User: What surface does the binder cover on this reverse transcriptase-like protein from the Terrabacteria group?

Target: MPDCLVFYVDAALDRYGRAGCGLAVFFQGRPLYTESFGFAHEGGSAQLEAHICAAALELAASRWPLYRVVVRTDCAPVVRSREPSSDSFRAAIDEVRARIRRGQRVVRYISRKANPAHDLAREGLKMFLRQGMEAAA

Starting binder: MKKLPKLLEYIILFILESSGDNGQNVRITENPDGTIIVRFSKEPISKEEKEELIKFVEEQLKE

Predicted complex (target, then binder):
Amino acid sequence: MPDCLVFYVDAALDRYGRAGCGLAVFFQGRPLYTESFGFAHEGGSAQLEAHICAAALELAASRWPLYRVVVRTDCAPVVRSREPSSDSFRAAIDEVRARIRRGQRVVRYISRKANPAHDLAREGLKMFLRQGMEAAA
Amino acid sequence: MKKLPKLLEYIILFILESSGDNGQNVRITENPDGTIIVRFSKEPISKEEKEELIKFVEEQLKE
Repeated sequence: MPDCLVFYVDAALDRYGRAGCGLAVFFQGRPLYTESFGFAHEGGSAQLEAHICAAALELAASRWPLYRVVVRTDCAPVVRSREPSSDSFRAAIDEVRARIRRGQRVVRYISRKANPAHDLAREGLKMFLRQGMEAAA
Repeated sequence: MKKLPKLLEYIILFILESSGDNGQNVRITENPDGTIIVRFSKEPISKEEKEELIKFVEEQLKE
């Protein structure tokens, strides 16, 4: 839809509790806004991806309230989960579903290879790793 | 003070507002070079710390 904003989101999580997050916002095929950052994260990747989707919906409602929005994620459980498998994932999914119900917002699947936020998430993780190394020095 | 990415600010708020439901909390620290490190963990925080963090992040969102 030509007046639809597309929010691409992704997360990269290593086995040591470090995460990167990527966001790329497109309108009519052109990139408008990107974010790339890292943080420490104790928890599962699906729960993190659900929180990122809910946050993207809230950012969209705040900054672009008059636009229809599609959030695209490569986390199938966020898109297709009918019954969350854990309490923390359930809480995150409930935030996504509540925001979908508020307006012209949807969350849809995209493969990792097609997701422009994938490289942004990996760069965010790399930046976070560098920050940790410099602080330890 | 350096600004947090906007998406991260919303993630922080969601976790703080639901911390009793999902068992996660947030700690924010500042490196000597001014960069901000955010950590999501199950380490408990007091109600007072939670309220201070929410106000901090809400102030950041206004920018």

Advisor: The binder's first helix lies across a largely nonpolar patch around target F37, I52 and A55, while its second strand pairs with the target strand at A40 and E42. All structures and outcomes here are computed, with no binding measured in an assay. Substitutions are in the binder, and the partners they touch belong to the target. Each variant is compared with the template, the best design so far.

User: Binder L8 touches F37 and F39, while V38 and R39 meet A40. What about L8W, V38A and R39Q?

Advisor: The variant is a far poorer predicted binder, with no reliable placement. Tryptophan may crowd the target's aromatic rings.

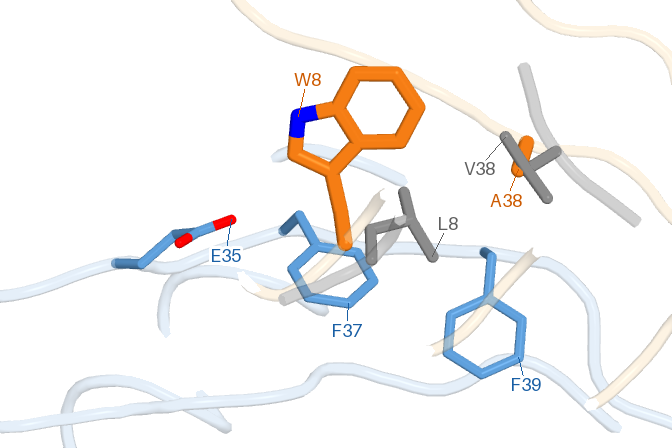
L8W and V38A near target E35, F37 and F39, with old side chains gray, new ones orange and target residues blue. Dashes in these pictures mark polar contacts in a single prediction; some don't hold up in repeat predictions, and the text doesn't count them.

User: And I11F, R39M and F40L? I11 touches I52, R39 touches A40, and F40 rests on target F39.

Advisor: Predicted binding drops steeply, leaving the pose uncertain. A ring at position 11 might not fit between the helices.

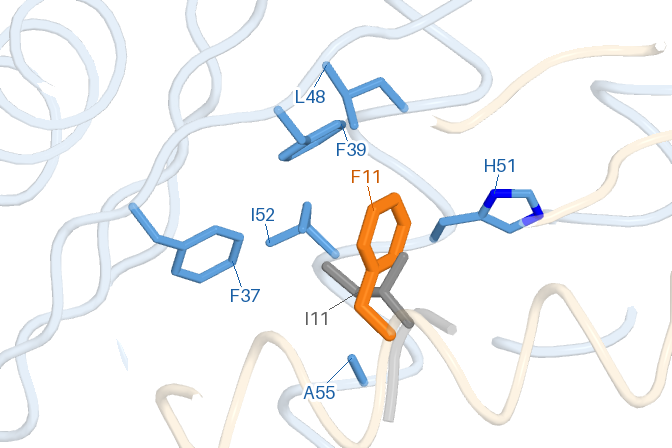
I11F with target F37, H51, I52 and A55.

User: L7 sits among L23, F37, A55 and A56, F14 spans A54, A55, E58 and R99, and I37 meets F128 and Q131. How do L7R, F14H and I37M fare?

Advisor: They rank much lower, without a dependable complex. Burying arginine's charge in a nonpolar pocket is a plausible cost.

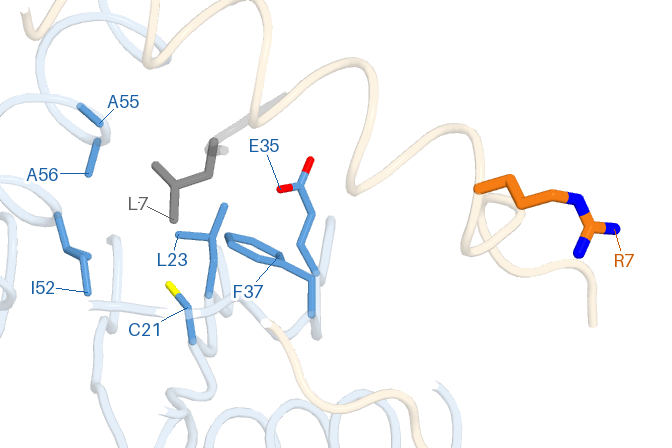
L7R overlaid on the template's pose, near target L23, F37 and A56.

User: Take L7W, L8R and Q24T. Both leucines touch F37, and loop residue Q24 hydrogen-bonds to Q47 and E42.

Advisor: The calculation strongly disfavors them and settles on no pose. Excess bulk, buried charge or lost hydrogen bonds could each contribute.

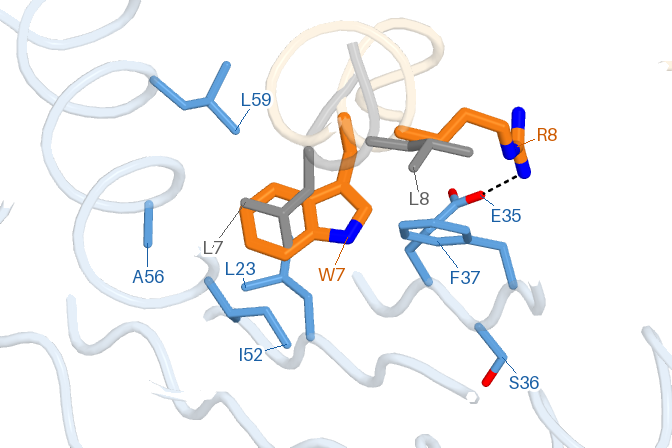
L7W and L8R beside target L23, F37 and I52.

User: What about I37S and K42D? I37 covers F128 and Q131, and K42's backbone bonds to E42.

Advisor: This variant is predicted to bind more weakly. Serine only brushes Q131, and aspartate scarcely reaches E42. Lost nonpolar cover and an acid beside an acid may both matter.

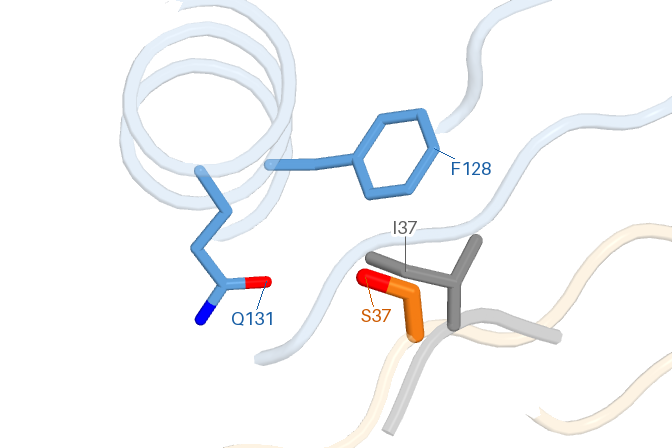
I37S with target F128 and Q131.

User: P5 leans on F37, R39 on A40, and F40 pairs with the target strand. What do P5V, R39E and F40N do?

Advisor: They are predicted to diminish binding sharply, and no trustworthy pose emerges. Glutamate may repel target E42, and asparagine is a poor strand former.

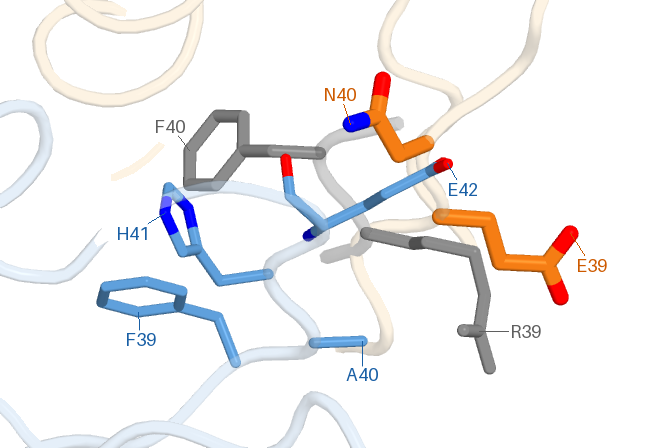
F40N and R39E overlaid on the template's pose, along target F39 to E42.

User: Consider N22Q, V38I and F40V. N22 touches S88, while V38 and F40 make the strand's backbone bonds.

Advisor: The variant ranks about level, so the template stays. Those bonds persist, glutamine adds D87, isoleucine reaches F39, and valine touches F39 and H41. Beta-branched residues suit strands, which may explain the tolerance.

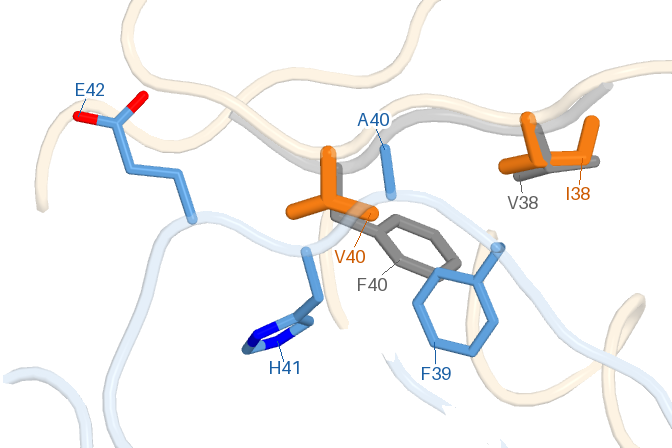
F40V and V38I along target F39 to E42.

User: And I11V with K42D, where the original residues touch I52 and E42 respectively?

Advisor: It is a poorer predicted binder. Valine keeps I52 and adds H51, but aspartate puts negative charge near E42. Both K42D variants lose ground, suggesting repulsion, though neither isolates it.

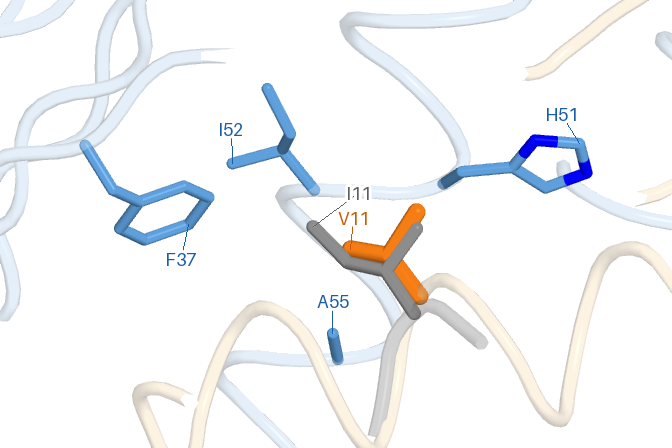
I11V with target F37, H51, I52 and A55.

User: What of L7E, D33I and V38I? L7 occupies the pocket, D33 lies near acidic E134, and V38 pairs with A40.

Advisor: They rank far lower, with no credible placement. Since V38I was tolerated earlier, burying glutamate is the likelier problem.

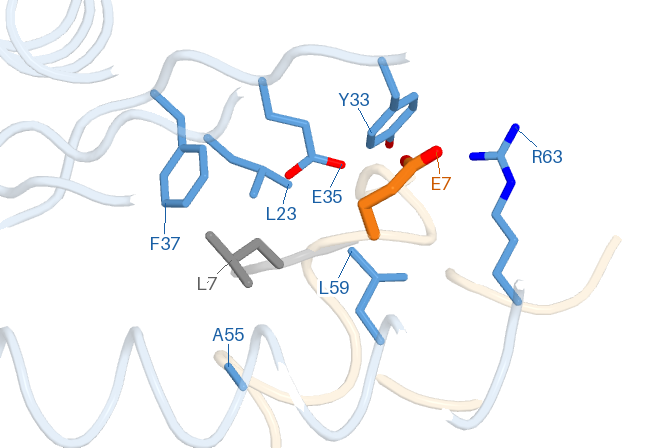
L7E overlaid on the template's pose, near target L23, F37 and A55.

User: P5 and L8 flank F37, and K6's backbone bonds to E35. How about P5M, K6R and L8M?

Advisor: These are heavily disfavored by the calculation, and the pose is unresolved. Losing proline may loosen the start of the helix, but that is conjecture.

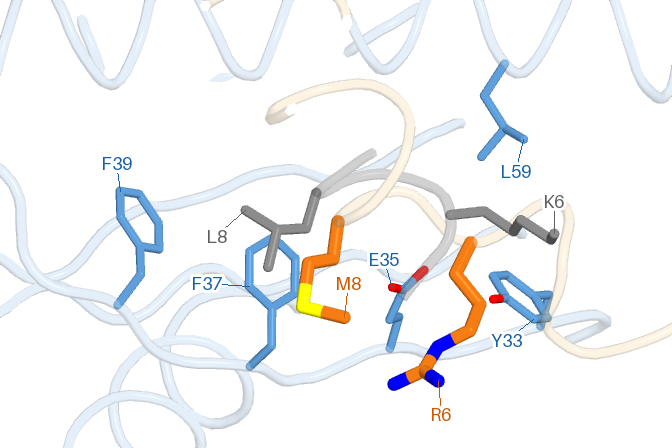
L8M and K6R near target E35, F37 and F39.

User: Y10 lies over A55, E58 and L59 and hydrogen-bonds to S62, while I11 touches I52. What about Y10K and I11V?

Advisor: The pair is predicted to bind much more weakly. Lysine keeps tyrosine's partners, valine shifts to A55, and binder F14 loses E58. Contacts alone explain little, though a flexible chain may cover this surface less well than a ring.

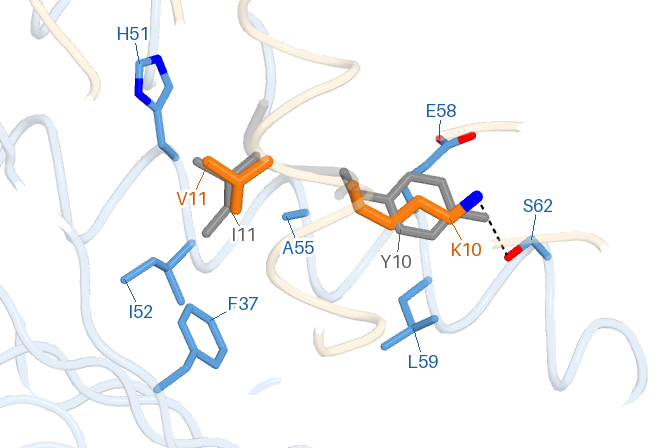
Y10K and I11V with target I52, A55, E58, L59 and S62.

User: And L7Y, D33T and R39L, replacing the pocket leucine, the acid near E134 and the arginine on A40?

Advisor: The result is a much poorer predicted binder with no convincing pose. Tyrosine's hydroxyl may lack a partner in the pocket.

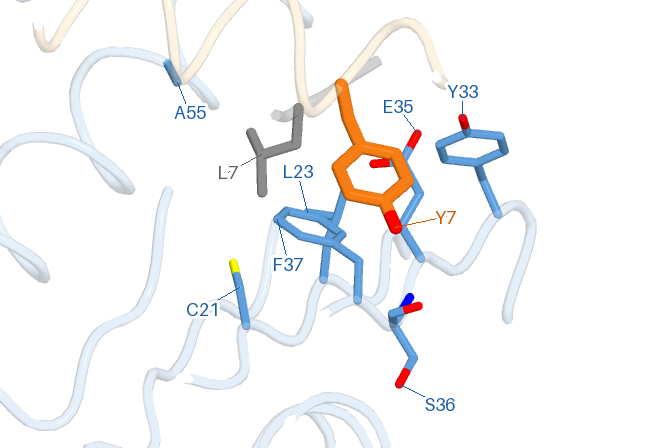
L7Y overlaid on the template's pose, near target C21, L23 and F37.

User: What about L7F and K42Q, changing that same leucine and the lysine bonded to E42?

Advisor: This is a better predicted binder and becomes the template. Phenylalanine keeps leucine's partners and adds V9, C21 and I52, while glutamine has no lasting contact. The ring probably fills the pocket more fully, without tyrosine's hydroxyl or tryptophan's bulk, although L7F is not isolated.

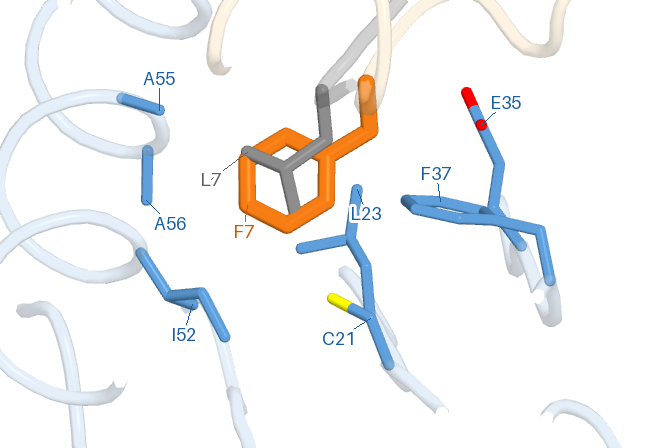
L7F among target C21, L23, F37, I52 and A56.

User: Y10 now touches E58, L59 and S62, and N22 and Q24 both meet Q47 and H51. How do Y10R, N22L and Q24N fare?

Advisor: They rank far below the template. Arginine keeps L59 and S62 but loses E58, leucine moves to S88, and asparagine merely grazes Q47. Both the helix and the loop seem less well anchored.

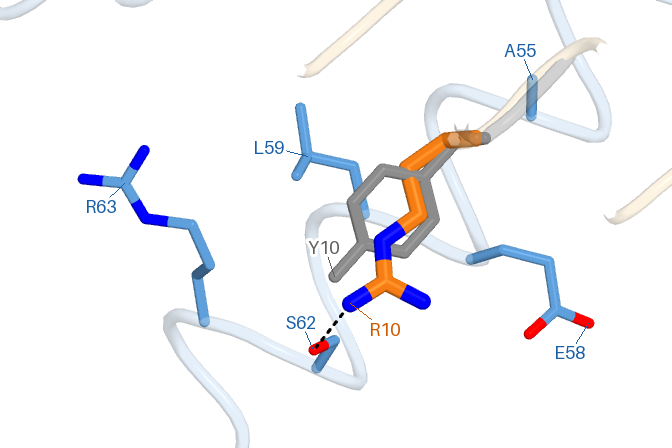
Y10R with target E58, L59 and S62.

User: And P5N with N22Q? P5 rests on F37, and N22's backbone bonds to Q47.

Advisor: A large loss of binding is predicted. Asparagine bonds to E35, but binder K6 and F7 lose their backbone bonds to it, and glutamine finds no stable partner. Proline may help position the helix's first turn.

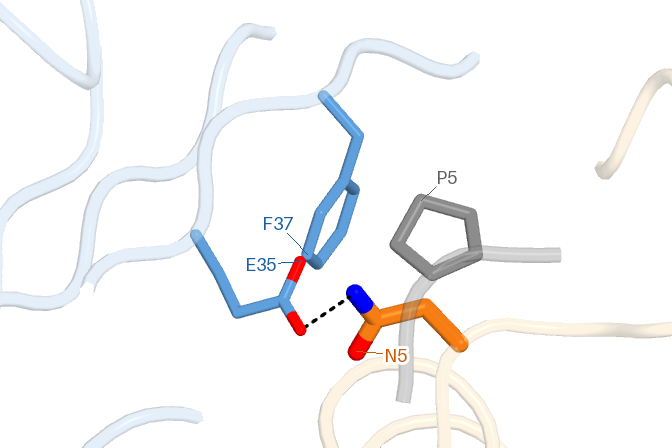
P5N with target E35 and F37.

User: What about L8Q and Y10R, replacing the leucine on F37 and F39 and the tyrosine bonded to S62?

Advisor: The calculation disfavors them strongly and gives no reliable pose. Two polar chains probably cover the nonpolar patch poorly.

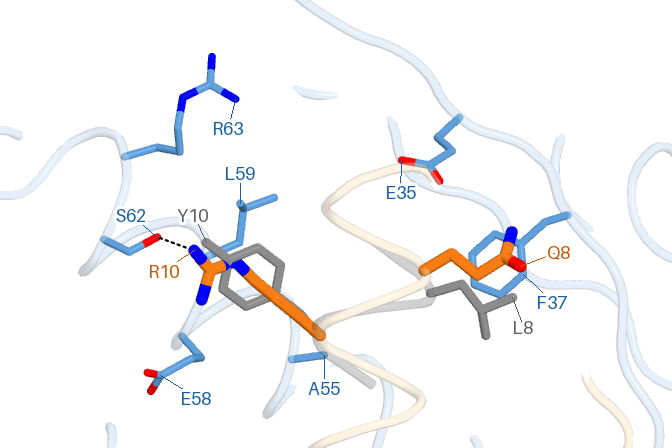
Y10R and L8Q near target F37, E58, L59 and S62.

User: Take Y10L and F14K. Y10 bonds to S62, and F14 now touches H51, A54, E95 and R99.

Advisor: They are predicted to diminish binding. Leucine retains only L59, and lysine forms a salt bridge with E58 but sits near positive R99. The bridge apparently cannot offset that repulsion and the loss of both rings.

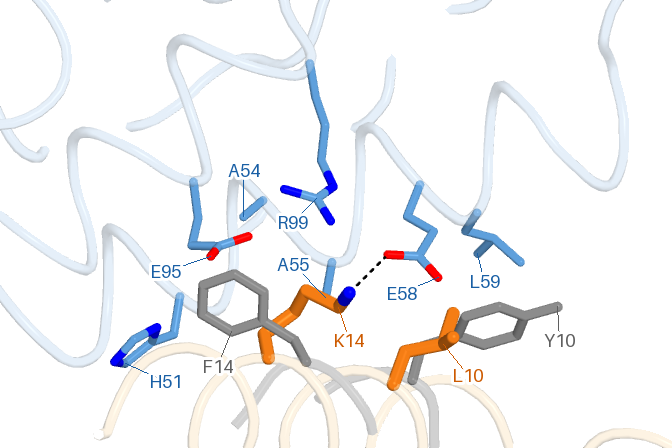
F14K and Y10L with target E58, L59 and R99.

User: I15 touches H51, and N22 meets Q47 and H51. What do I15V and N22T do?

Advisor: The variant ranks higher and is the new template. Valine keeps H51, while threonine touches A91 and A92. Its methyl group may suit those alanines, but the contacts don't establish which substitution helps.

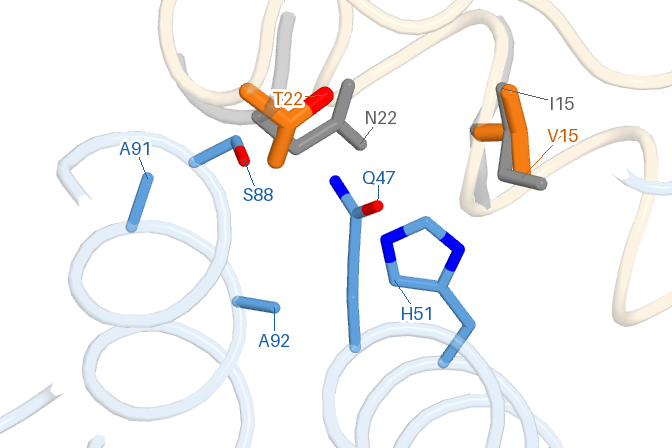
N22T and I15V with target Q47, H51, A91 and A92.

User: And F14I, R39K and Q42K? F14 touches H51, A54, E95 and R99, R39 touches A40 and now forms a salt bridge with E42, and Q42 brushes S88.

Advisor: Together they are predicted to boost binding and are carried forward. Isoleucine keeps the ring's partners and adds A55, K39 keeps the bridge, and K42 grazes E42. Binder S18 and S19 gain hydrogen bonds to E95, while T22 leaves A91. A smaller nonpolar residue at 14 may let the helix settle closer.

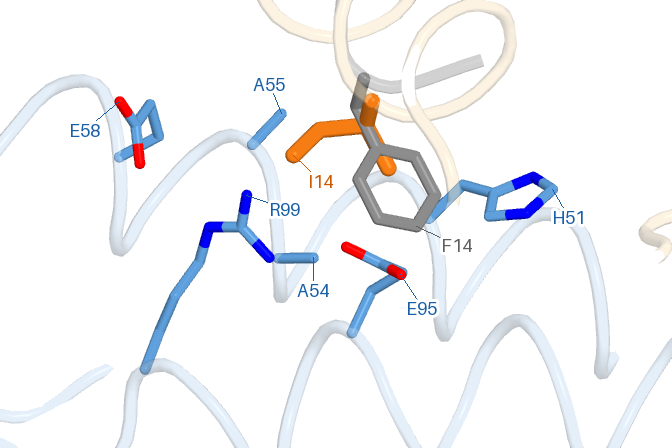
F14I with target H51, A54, A55, E95 and R99.

User: Which design is best overall?

Advisor: That last variant, which is predicted to bind far more tightly than the start. It carries L7F, F14I, I15V, N22T and R39K, with lysine restored at 42.

Final binder: MKKLPKFLEYIILIVLESSGDTGQNVRITENPDGTIIVKFSKEPISKEEKEELIKFVEEQLKE

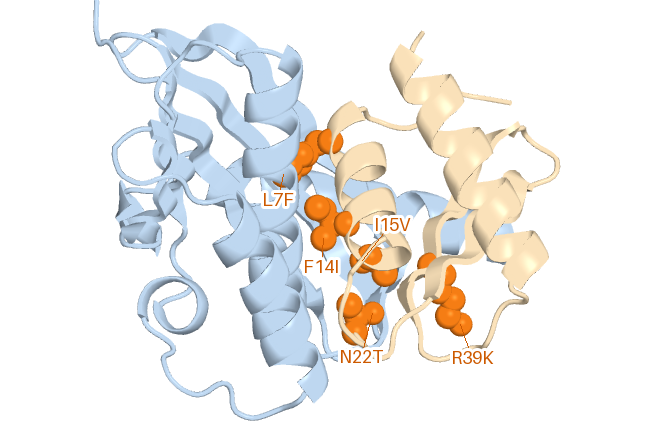
The final complex, target pale blue and binder pale orange, with side chains that differ from the start as orange spheres.

User: What does this target want from a binder?

Advisor: The predictions favor a nonpolar helix face, with phenylalanine at binder position 7 in the pocket around target L23, F37 and A56. Around it they favor proline at 5, leucine at 8, tyrosine at 10 to reach S62, and branched nonpolar residues at 11, 14 and 15. The binder strand does best with isoleucine at 37 against target F128, backbone pairing through 38 and 40, and a positive side chain at 39 beside target E42.

Substitutions always came in groups, so the cautions are inferences: avoid charge, a hydroxyl or tryptophan at 7, replacements for P5, L8 or Y10, lysine at 14 near target R99, and acids at 39 or 42.